# Mutating an antibody against a DUF1508 domain

An arginine on a beta strand stands out in this binding site, its charged side chain flanked in sequence by a phenylalanine and a leucine. It belongs to a DUF1508 domain-containing protein from Rhodobacterales, and our binder is an antibody Fv. Every complex here is a model, and every outcome a prediction rather than a measurement.

Target: MTKTPIYKFRLGLITATIWENDNFYSVDMTRSYKNSEGQWQNTTSYSHADLLNLAKCAERAENWIARKSNVS

Starting design: VH: QVQLQESGPGLVKPSQTLSLTCTVSGYSITSGYDWNWIRQHPGKGLEWIGYITAGGLTNYNPSLKSRVTISRDTSKNQFSLKLSSVTAADTAVYYCARLEGEDTYWGQGTLVTVSS VL: DVVMTQSPLSLPVTLGQPASISCRSSQSDLKDDDKPLLEWFQQRPGQSPRLLIYGLSKRFSGVPDRFSGSGSGTDFTLKISRVEAEDVGVYYCYQSFQFPLTFGQGTKLEIK

Here is the predicted structure of the unmutated complex.
């Protein structure tokens, strides 16, 4: 069971990664933050200020996958 | 169909505050994306100043952070740059831009000269 | 800060010949080893920058297929298979995988 990242994009602090699995696509969306040591980290907890860009990322990922799935 | 247009004074005196506004048409600045300010010094490269997100979160280049404020007026679909305590080194063409892959748009740019 | 280093900074090219521009980042993208958030912009004389390549290798709408982007890790390349007169300008690489967002110094392409 192997999944491969095939596309990635970022809006604000949100990075979306699209993965190709054997016969379907999956998407992860992570928020970047800077820890107390000044190092960038990722989380799946989202603040209010991130939600509009999170929604846009989901919409863009859906559009990308739909376009890719229709090419066969 | 999305358009970004910079406006503001082209001449600013040293020690004053540079103030620019970007008017966005064809897309609501609260519907998504990051709304950036970028500048280009004469004969030099591009420098990212900062952005404001659709949710109102700001992120600034650390090199300018102490002097920069980016804000928005959502009722006018505008976002703005203020850069305080300017010197001749701040003379540049200032661009507003939405920088996101296939959804990227740049304004036309506006020259701001800092001179006595 | 991620420093983006372009080479060459000046690129005189004969019409119809290929051109290649290198961009090296001081750090790799932390989240995904082979999918860096890297783009290429073209700035023609007197104009705003224009997106050429996004997502490392995808051409923006209306960009001729003579332009291509590639790379991995910290090494990235923009290629023009046959330079035309309209390609004169400055080319910038741009990374958005770590803050602050940074551009390369620019490569000035000229017809010799």
């Amino acid at each position: 069971m192997t999944k491969t990242p095939i596309y990635k994009f970022r809006l604000g602090l949100i990075t979306a990664t699209i993965w190709e699995n054997d016969n379907f696509y999956s998407v992860d969306m992570t928020r970047s933050y800077k820890n107390s040591e000044g190092q960038w980290q990722n989380t799946t907890s989202y603040s209010h200020a991130d939600l509009l860009n999170l929604a846009k990322c989901a919409e863009r990922a859906e559009n990308w996958i739909a376009r890719k799935s229709n090419v066969s | 169909q999305v358009q970004l247009q910079e406006s503001g004074p082209g001449l600013v005196k040293p020690s004053q505050t540079l103030s620019l506004t970007c008017t966005v048409s064809g897309y609501s600045i609260t519907s998504g994306y990051d709304w950036n300010w970028i500048r280009q010094h004469p004969g030099k490269g591009l420098e990212w100043i900062g952005y404001i997100t659709a949710g109102g979160l700001t992120n600034y280049n650390p090199s300018l952070k102490s002097r920069v404020t980016i804000s928005r007026d959502t009722s006018k679909n505008q976002f703005s740059l203020k850069l305080s305590s300017v010197t001749a080194a701040d003379t540049a063409v200032y661009y507003c831009a939405r920088l996101e892959g296939e959804d990227t748009y740049w304004g036309q740019g506006t020259l701001v000269t800092v001179s006595s | 800060d991620v420093v983006m280093t372009q080479s060459p900074l000046s690129l005189p090219v004969t019409l119809g010949q290929p051109a290649s521009i290198s961009c090296r980042s001081s750090q790799s993208d932390l989240k995904d080893d082979d999918k860096p958030l890297l783009e290429w912009f073209q700035q023609r004389p007197g104009q705003s920058p224009r997106l050429l390549i996004y997502g490392l290798s995808k051409r923006f709408s209306g960009v001729p297929d003579r332009f291509s982007g590639s790379g991995s890790g910290t090494d990235f390349t923009l290629k023009i298979s046959r330079v035309e007169a309209e390609d004169v300008g400055v080319y910038y690489c741009y990374q958005s995988f770590q803050f602050p967002l940074t551009f390369g110094q620019g490569t000035k392409l000229e017809i010799k």

Numbering is sequential along each chain. Antibody residues are labelled heavy or light; the rest, like that arginine, Arg10, are the target's. Each step mutates the best design so far and is compared with it.

## Step 1: light proline 36 to leucine, light phenylalanine 99 to proline

The design ranks higher, and both mutations are kept. In CDR-L1, light Pro36 had no lasting contact, whereas leucine lies along the strand from Pro5 to Lys8. In CDR-L3, light Pro99 gives up the phenylalanine's contacts with Arg10 and Leu13 but stays against Trp40, adding a backbone hydrogen bond to it. Either change could be responsible.

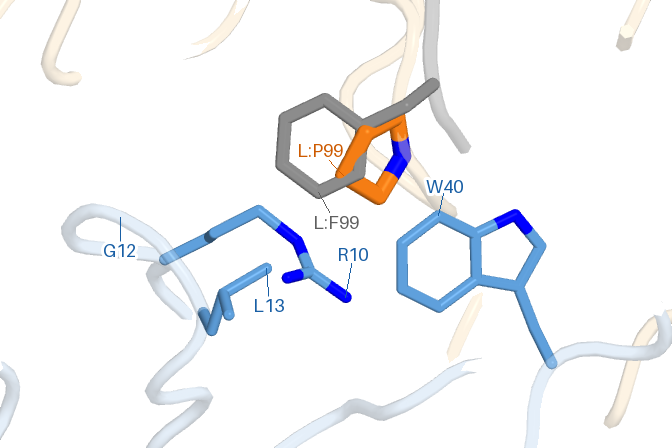
Light phenylalanine 99 to proline near Arg10, Leu13 and Trp40, with the old side chain gray, the new one orange and target residues blue. Throughout, dashed lines are the polar contacts of just the one model drawn; the discussion ignores those that don't recur across predictions.

## Step 2: heavy threonine 53 to aspartate, light proline 99 to leucine

The modelled interaction gets stronger, so both carry forward. In CDR-H2, heavy Thr53 only grazed Gly12 and Asn53; aspartate, a good acceptor, hydrogen-bonds to Asn53. Light Leu99 holds Trp40 as proline did, leaving the new bond as the more visible explanation.

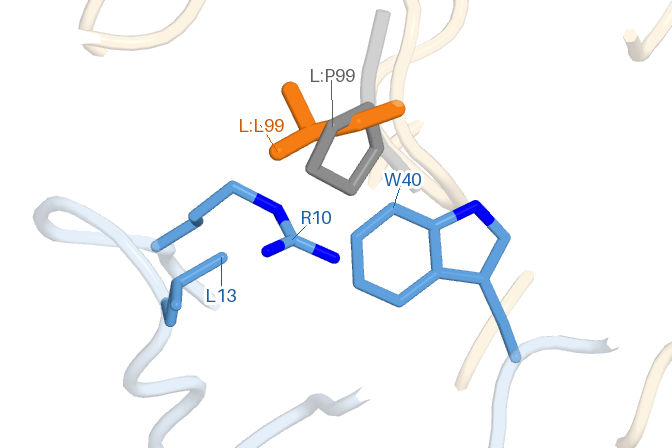
Light proline 99 to leucine, with Arg10, Leu13 and Trp40.

## Step 3: heavy alanine 54 to serine, heavy glycine 101 to glutamine, light leucine 101 to phenylalanine

This trio ranks higher and joins the best design so far. Each replaces a residue that made little or no contact. Heavy Ser54 brings a hydroxyl that hydrogen-bonds to Lys56. In CDR-H3, heavy Gln101 rests on Tyr7 and bonds to the Lys8 backbone. Light Phe101 lays its ring against Arg10, a common partner for aromatics.

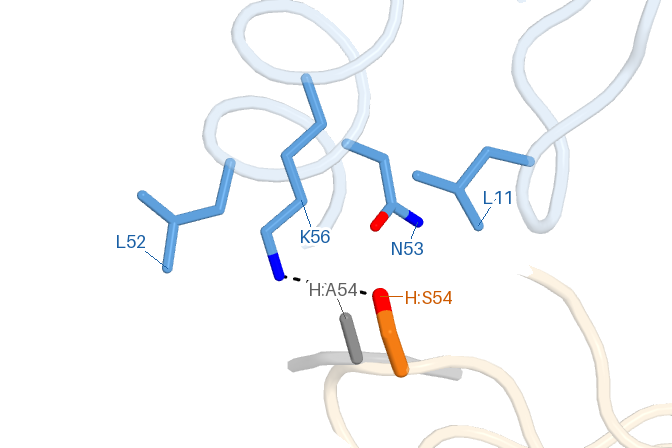
Heavy alanine 54 to serine, with Leu52, Asn53 and Lys56.

## Step 4: heavy glutamine 101 to glycine, light phenylalanine 101 to leucine

Undoing these two mutations weakens the modelled interaction, so both stay as they were. Glycine hardly reaches Tyr7 and drops the Lys8 bond, while leucine loses Arg10. Heavy Ser54 also lets go of Lys56. The pair matters, though its members' shares remain unclear.

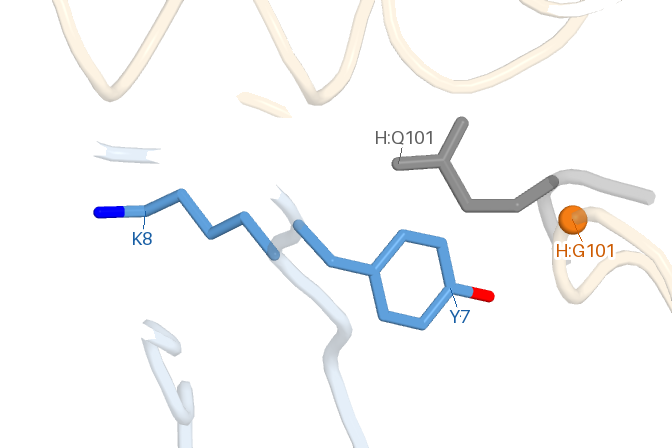
Heavy glutamine 101 to glycine, beside Tyr7 and Lys8.

## Step 5: heavy aspartate 53 to asparagine, heavy glutamate 100 to methionine

The ranking is about level, and neither is adopted. Heavy Asn53 loses the hydrogen bond to the target's Asn53. Heavy Met100 gives up an Arg60 salt bridge and an Arg10 backbone bond, but keeps touching Phe9 and Arg60 and adds Leu11. That greasy contact, plus a new bridge from heavy Glu102 to Arg60, may compensate.

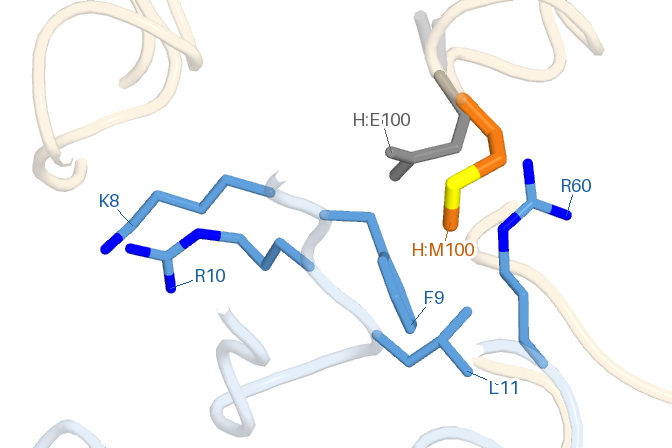
Heavy glutamate 100 to methionine, among Phe9, Arg10, Leu11 and Arg60.

## Step 6: heavy tyrosine 33 to phenylalanine, light lysine 58 to asparagine

Little changes in rank, and the best design so far stands. In CDR-H1, heavy Phe33 settles against Arg60, which tyrosine only brushed. In CDR-L2, light Asn58 loses lysine's bond to the Ile6 backbone. These effects may be small, or may cancel.

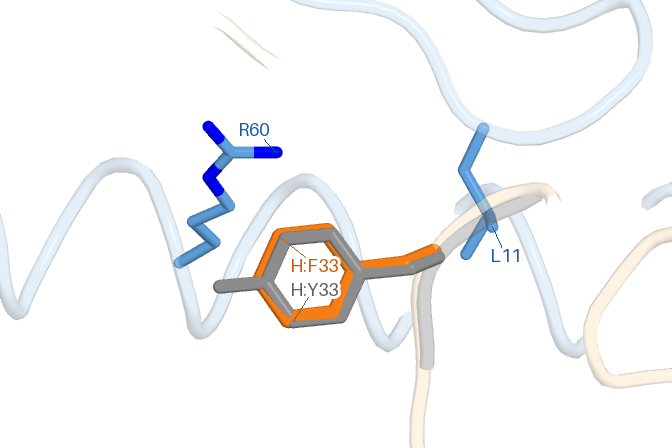
Heavy tyrosine 33 to phenylalanine, near Leu11 and Arg60.

## Step 7: heavy aspartate 53 to threonine, heavy glutamine 101 to glycine

This variant ranks lower and is set aside. Threonine loses the Asn53 bond, and glycine again surrenders the hold on Tyr7 and Lys8. Since step 5 lost the Asn53 bond without a net cost, the missing glutamine is the likelier cause.

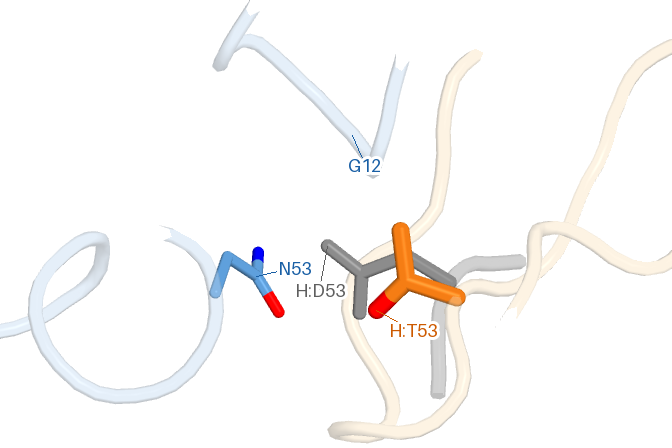
Heavy aspartate 53 to threonine, beside the target's Gly12 and Asn53.

## Step 8: heavy glutamine 101 to tryptophan, light leucine 99 to methionine

The modelled interaction gets weaker, and both are dropped. Heavy Trp101 covers Tyr7 and Lys8 but lacks glutamine's backbone bond, and light Asp34 loses its Lys8 salt bridge. Light Met99 keeps the Trp40 contacts. Bulk seems a poor substitute for a well-placed amide.

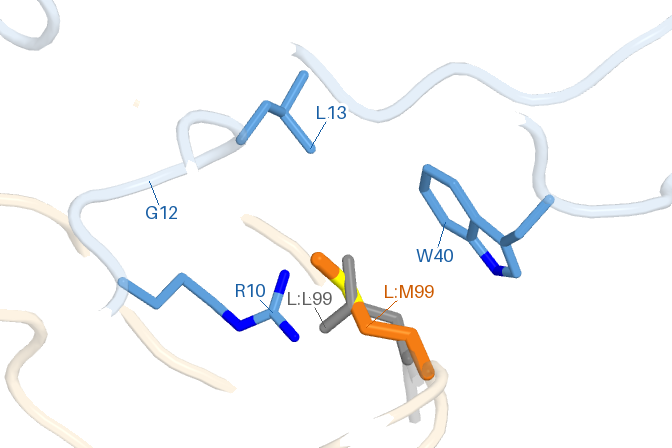
Light leucine 99 to methionine, with Arg10, Leu13 and Trp40.

## Step 9: heavy leucine 57 to proline, light leucine 37 to isoleucine

The design ranks far lower and is discarded. Heavy Pro57 loses a faint touch on Ala49; light Ile37 keeps Lys8 but loses Arg10. That contact also vanished harmlessly in steps 5 and 6, so contacts do not explain this drop. Proline and beta-branched isoleucine may strain their loops.

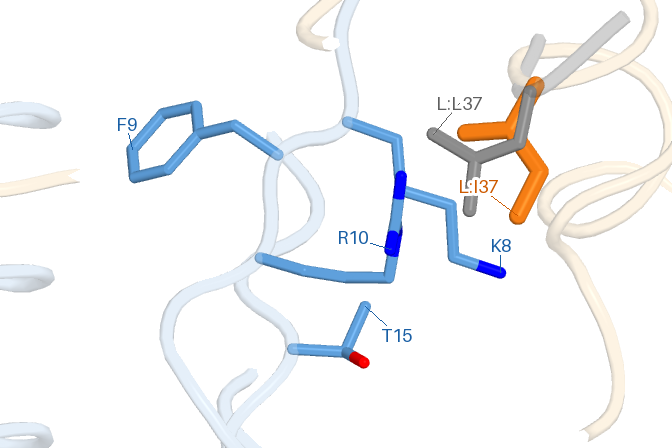
Light leucine 37 to isoleucine, near Lys8, Phe9 and Arg10.

## Step 10: heavy serine 54 to glycine, light leucine 36 to asparagine

A much weaker modelled interaction rules this pair out. Heavy Gly54 has no hydroxyl for Lys56. Light Asn36 trades leucine's broad cover of the strand for a bond to the Pro5 backbone. The antibody shifts on the target, perhaps having lost anchors on both chains.

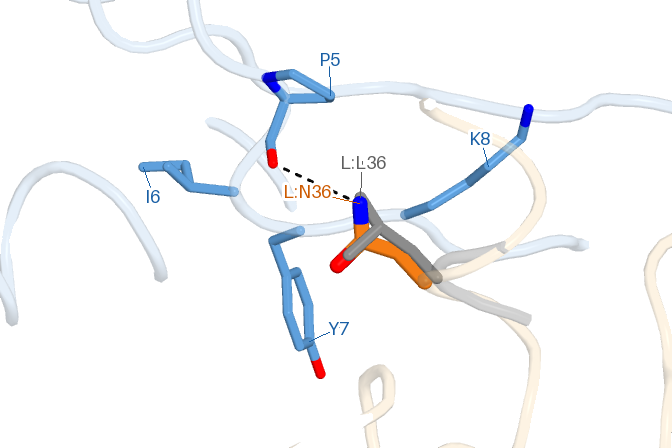
Light leucine 36 to asparagine, along Pro5, Ile6, Tyr7 and Lys8.

## Step 11: heavy glycine 32 to aspartate, light leucine 37 to aspartate, light serine 96 to tryptophan

The ranking falls sharply, and none is kept. Heavy Gly32 had little contact; aspartate there forms a salt bridge with Arg60. Light Asp37 forms another with Lys8 but leaves Arg10. Light Trp96 meets Lys8 and Phe9, sacrificing serine's backbone bond to Arg10. Heavy Glu100 loses Phe9 and Arg10, so the new bridges apparently cannot repay a disturbed hold on the strand.

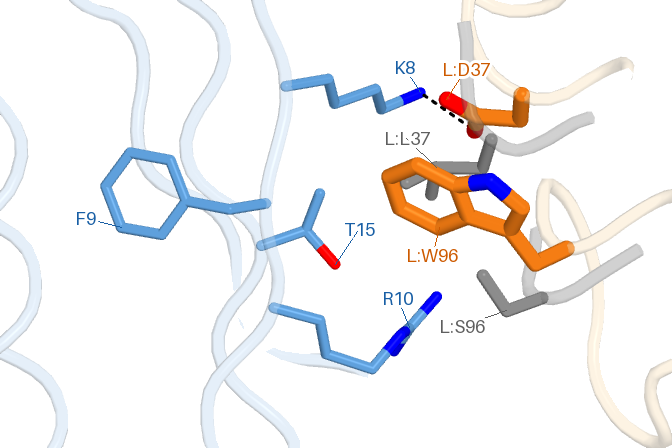
Light leucine 37 to aspartate and light serine 96 to tryptophan, with Lys8, Phe9 and Arg10.

## Step 12: light leucine 36 to glutamate, light phenylalanine 101 to leucine

The modelled interaction is far weaker, so the best design so far remains. Light Glu36 touches Pro5 and Lys8 but leaves Ile6 and Tyr7, and light Leu101 again misses Arg10. The drop exceeds that of step 4, suggesting that a charge suits leucine's largely nonpolar spot badly.

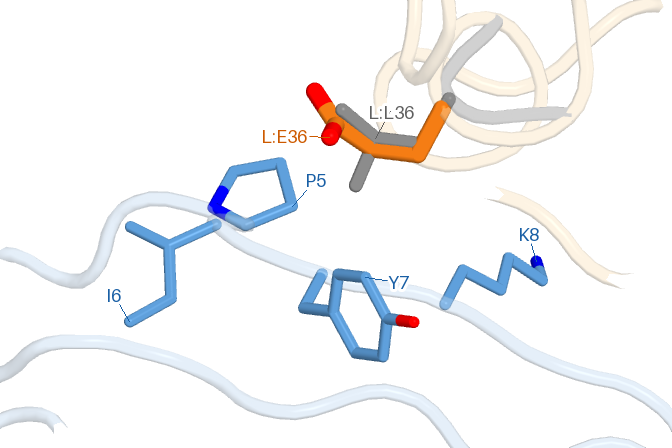
Light leucine 36 to glutamate, along Pro5, Ile6, Tyr7 and Lys8.

## Step 13: light serine 96 to aspartate, light leucine 99 to alanine

This pair ranks lower and is not retained. Light Asp96 preserves the backbone bond to Arg10, and light Ala99 both Trp40 contacts, so the contacts offer little explanation. A partly buried charge or alanine's smaller surface could be the cost.

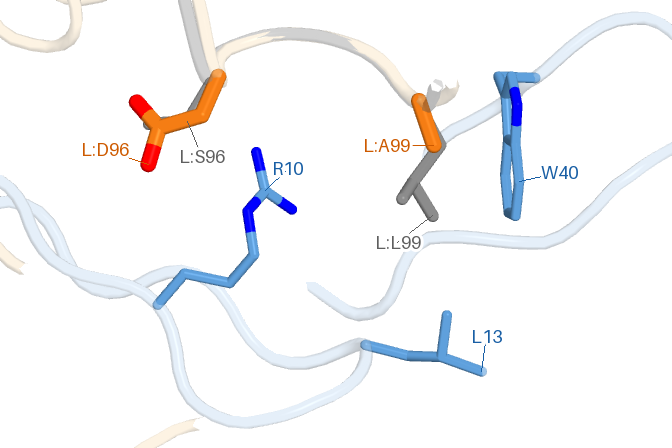
Light leucine 99 to alanine and light serine 96 to aspartate, with Arg10, Leu13 and Trp40.

## Step 14: heavy glycine 32 to aspartate, light leucine 36 to isoleucine

The variant ranks much lower and is left behind. Heavy Asp32 again pairs with Arg60, while light Ile36 keeps only Pro5 and Tyr7. The antibody moves, and heavy Asp34 and heavy Tyr51 lose their bonds to the Gly12 backbone. Isoleucine's shape or the loss of glycine's flexibility could be responsible.

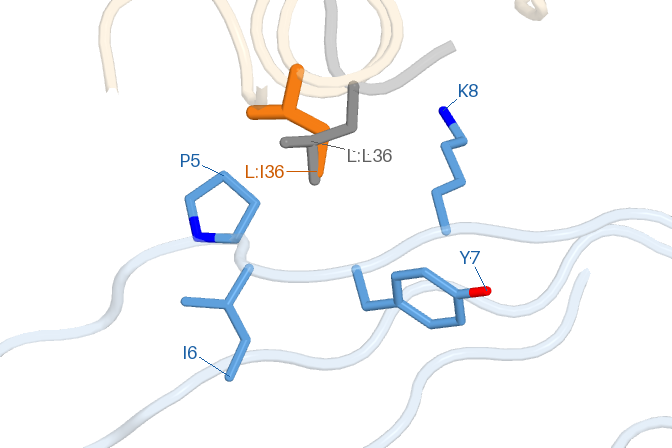
Light leucine 36 to isoleucine, along Pro5, Ile6, Tyr7 and Lys8.

## Step 15: heavy serine 54 to aspartate, light serine 96 to asparagine, light leucine 99 to lysine

The design ranks far lower, and all three are rejected. The original residues engaged Lys56, Arg10 and Trp40, respectively. The variant's placement is too uncertain to say what replaces those contacts.

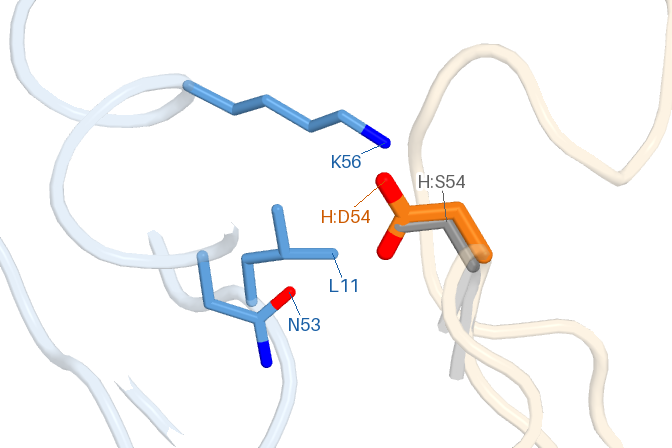
Heavy serine 54 to aspartate, laid onto the earlier design's pose near Asn53 and Lys56.

## Step 16: heavy serine 54 to aspartate, light aspartate 33 to glutamate

The modelled interaction gets much weaker, and neither is kept. Heavy Asp54 turns the Lys56 hydrogen bond into a salt bridge. Light Glu33 still touches Pro5, Lys8 and Trp19, but loses Thr17 and aspartate's bridge to Lys8. Heavy Glu100 also loses contacts with Phe9, Arg10 and Arg60, suggesting that the longer side chains disturb the wider fit.

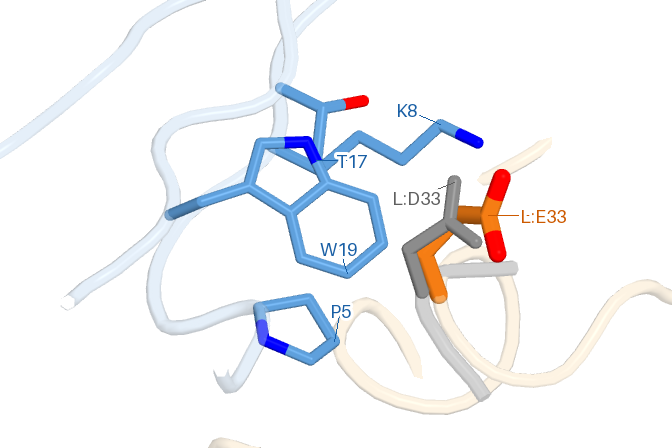
Light aspartate 33 to glutamate, among Pro5, Lys8, Thr17 and Trp19.

## What this target wants

The best design overall comes from step 3. It ranks far higher than the start, with a confidently predicted interface.

Final design: VH: QVQLQESGPGLVKPSQTLSLTCTVSGYSITSGYDWNWIRQHPGKGLEWIGYIDSGGLTNYNPSLKSRVTISRDTSKNQFSLKLSSVTAADTAVYYCARLEQEDTYWGQGTLVTVSS VL: DVVMTQSPLSLPVTLGQPASISCRSSQSDLKDDDKLLLEWFQQRPGQSPRLLIYGLSKRFSGVPDRFSGSGSGTDFTLKISRVEAEDVGVYYCYQSFQLPFTFGQGTKLEIK

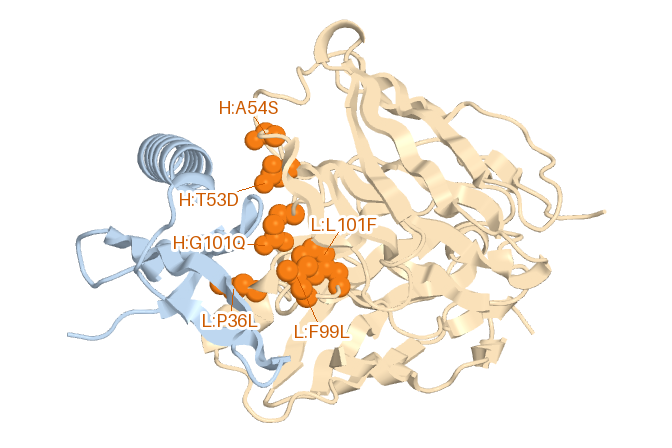
The final complex, with the target pale blue, the binder pale orange and side chains that differ from the start as orange spheres.

The predictions favor a close hold on the target from Pro5 to Gly12, though mutations always came in groups and individual credit is inferred. Along the strand, they favor leucines at light 36 and 37, a hydrogen-bonding glutamine at heavy 101, and an aromatic ring at light 101 beside small light Ser96 at Arg10. Light Leu99 covers Trp40, and heavy Asp34 and heavy Tyr51 hold the Gly12 backbone.

On the helix, small polar side chains suit heavy 53 and 54, facing Asn53 and Lys56. Light Asp33 and Asp34 pair with Lys8, and heavy Glu100 and Asp103 with Arg60, although heavy 100 appears to tolerate methionine.

The predictions disfavor polar or beta-branched replacements for light Leu36 and Leu37, glycine or tryptophan at heavy 101, and extra acids added simply because the site is basic. Variants with aspartate at heavy 32, heavy 54 or light 37 all rank far lower, even where a new salt bridge forms.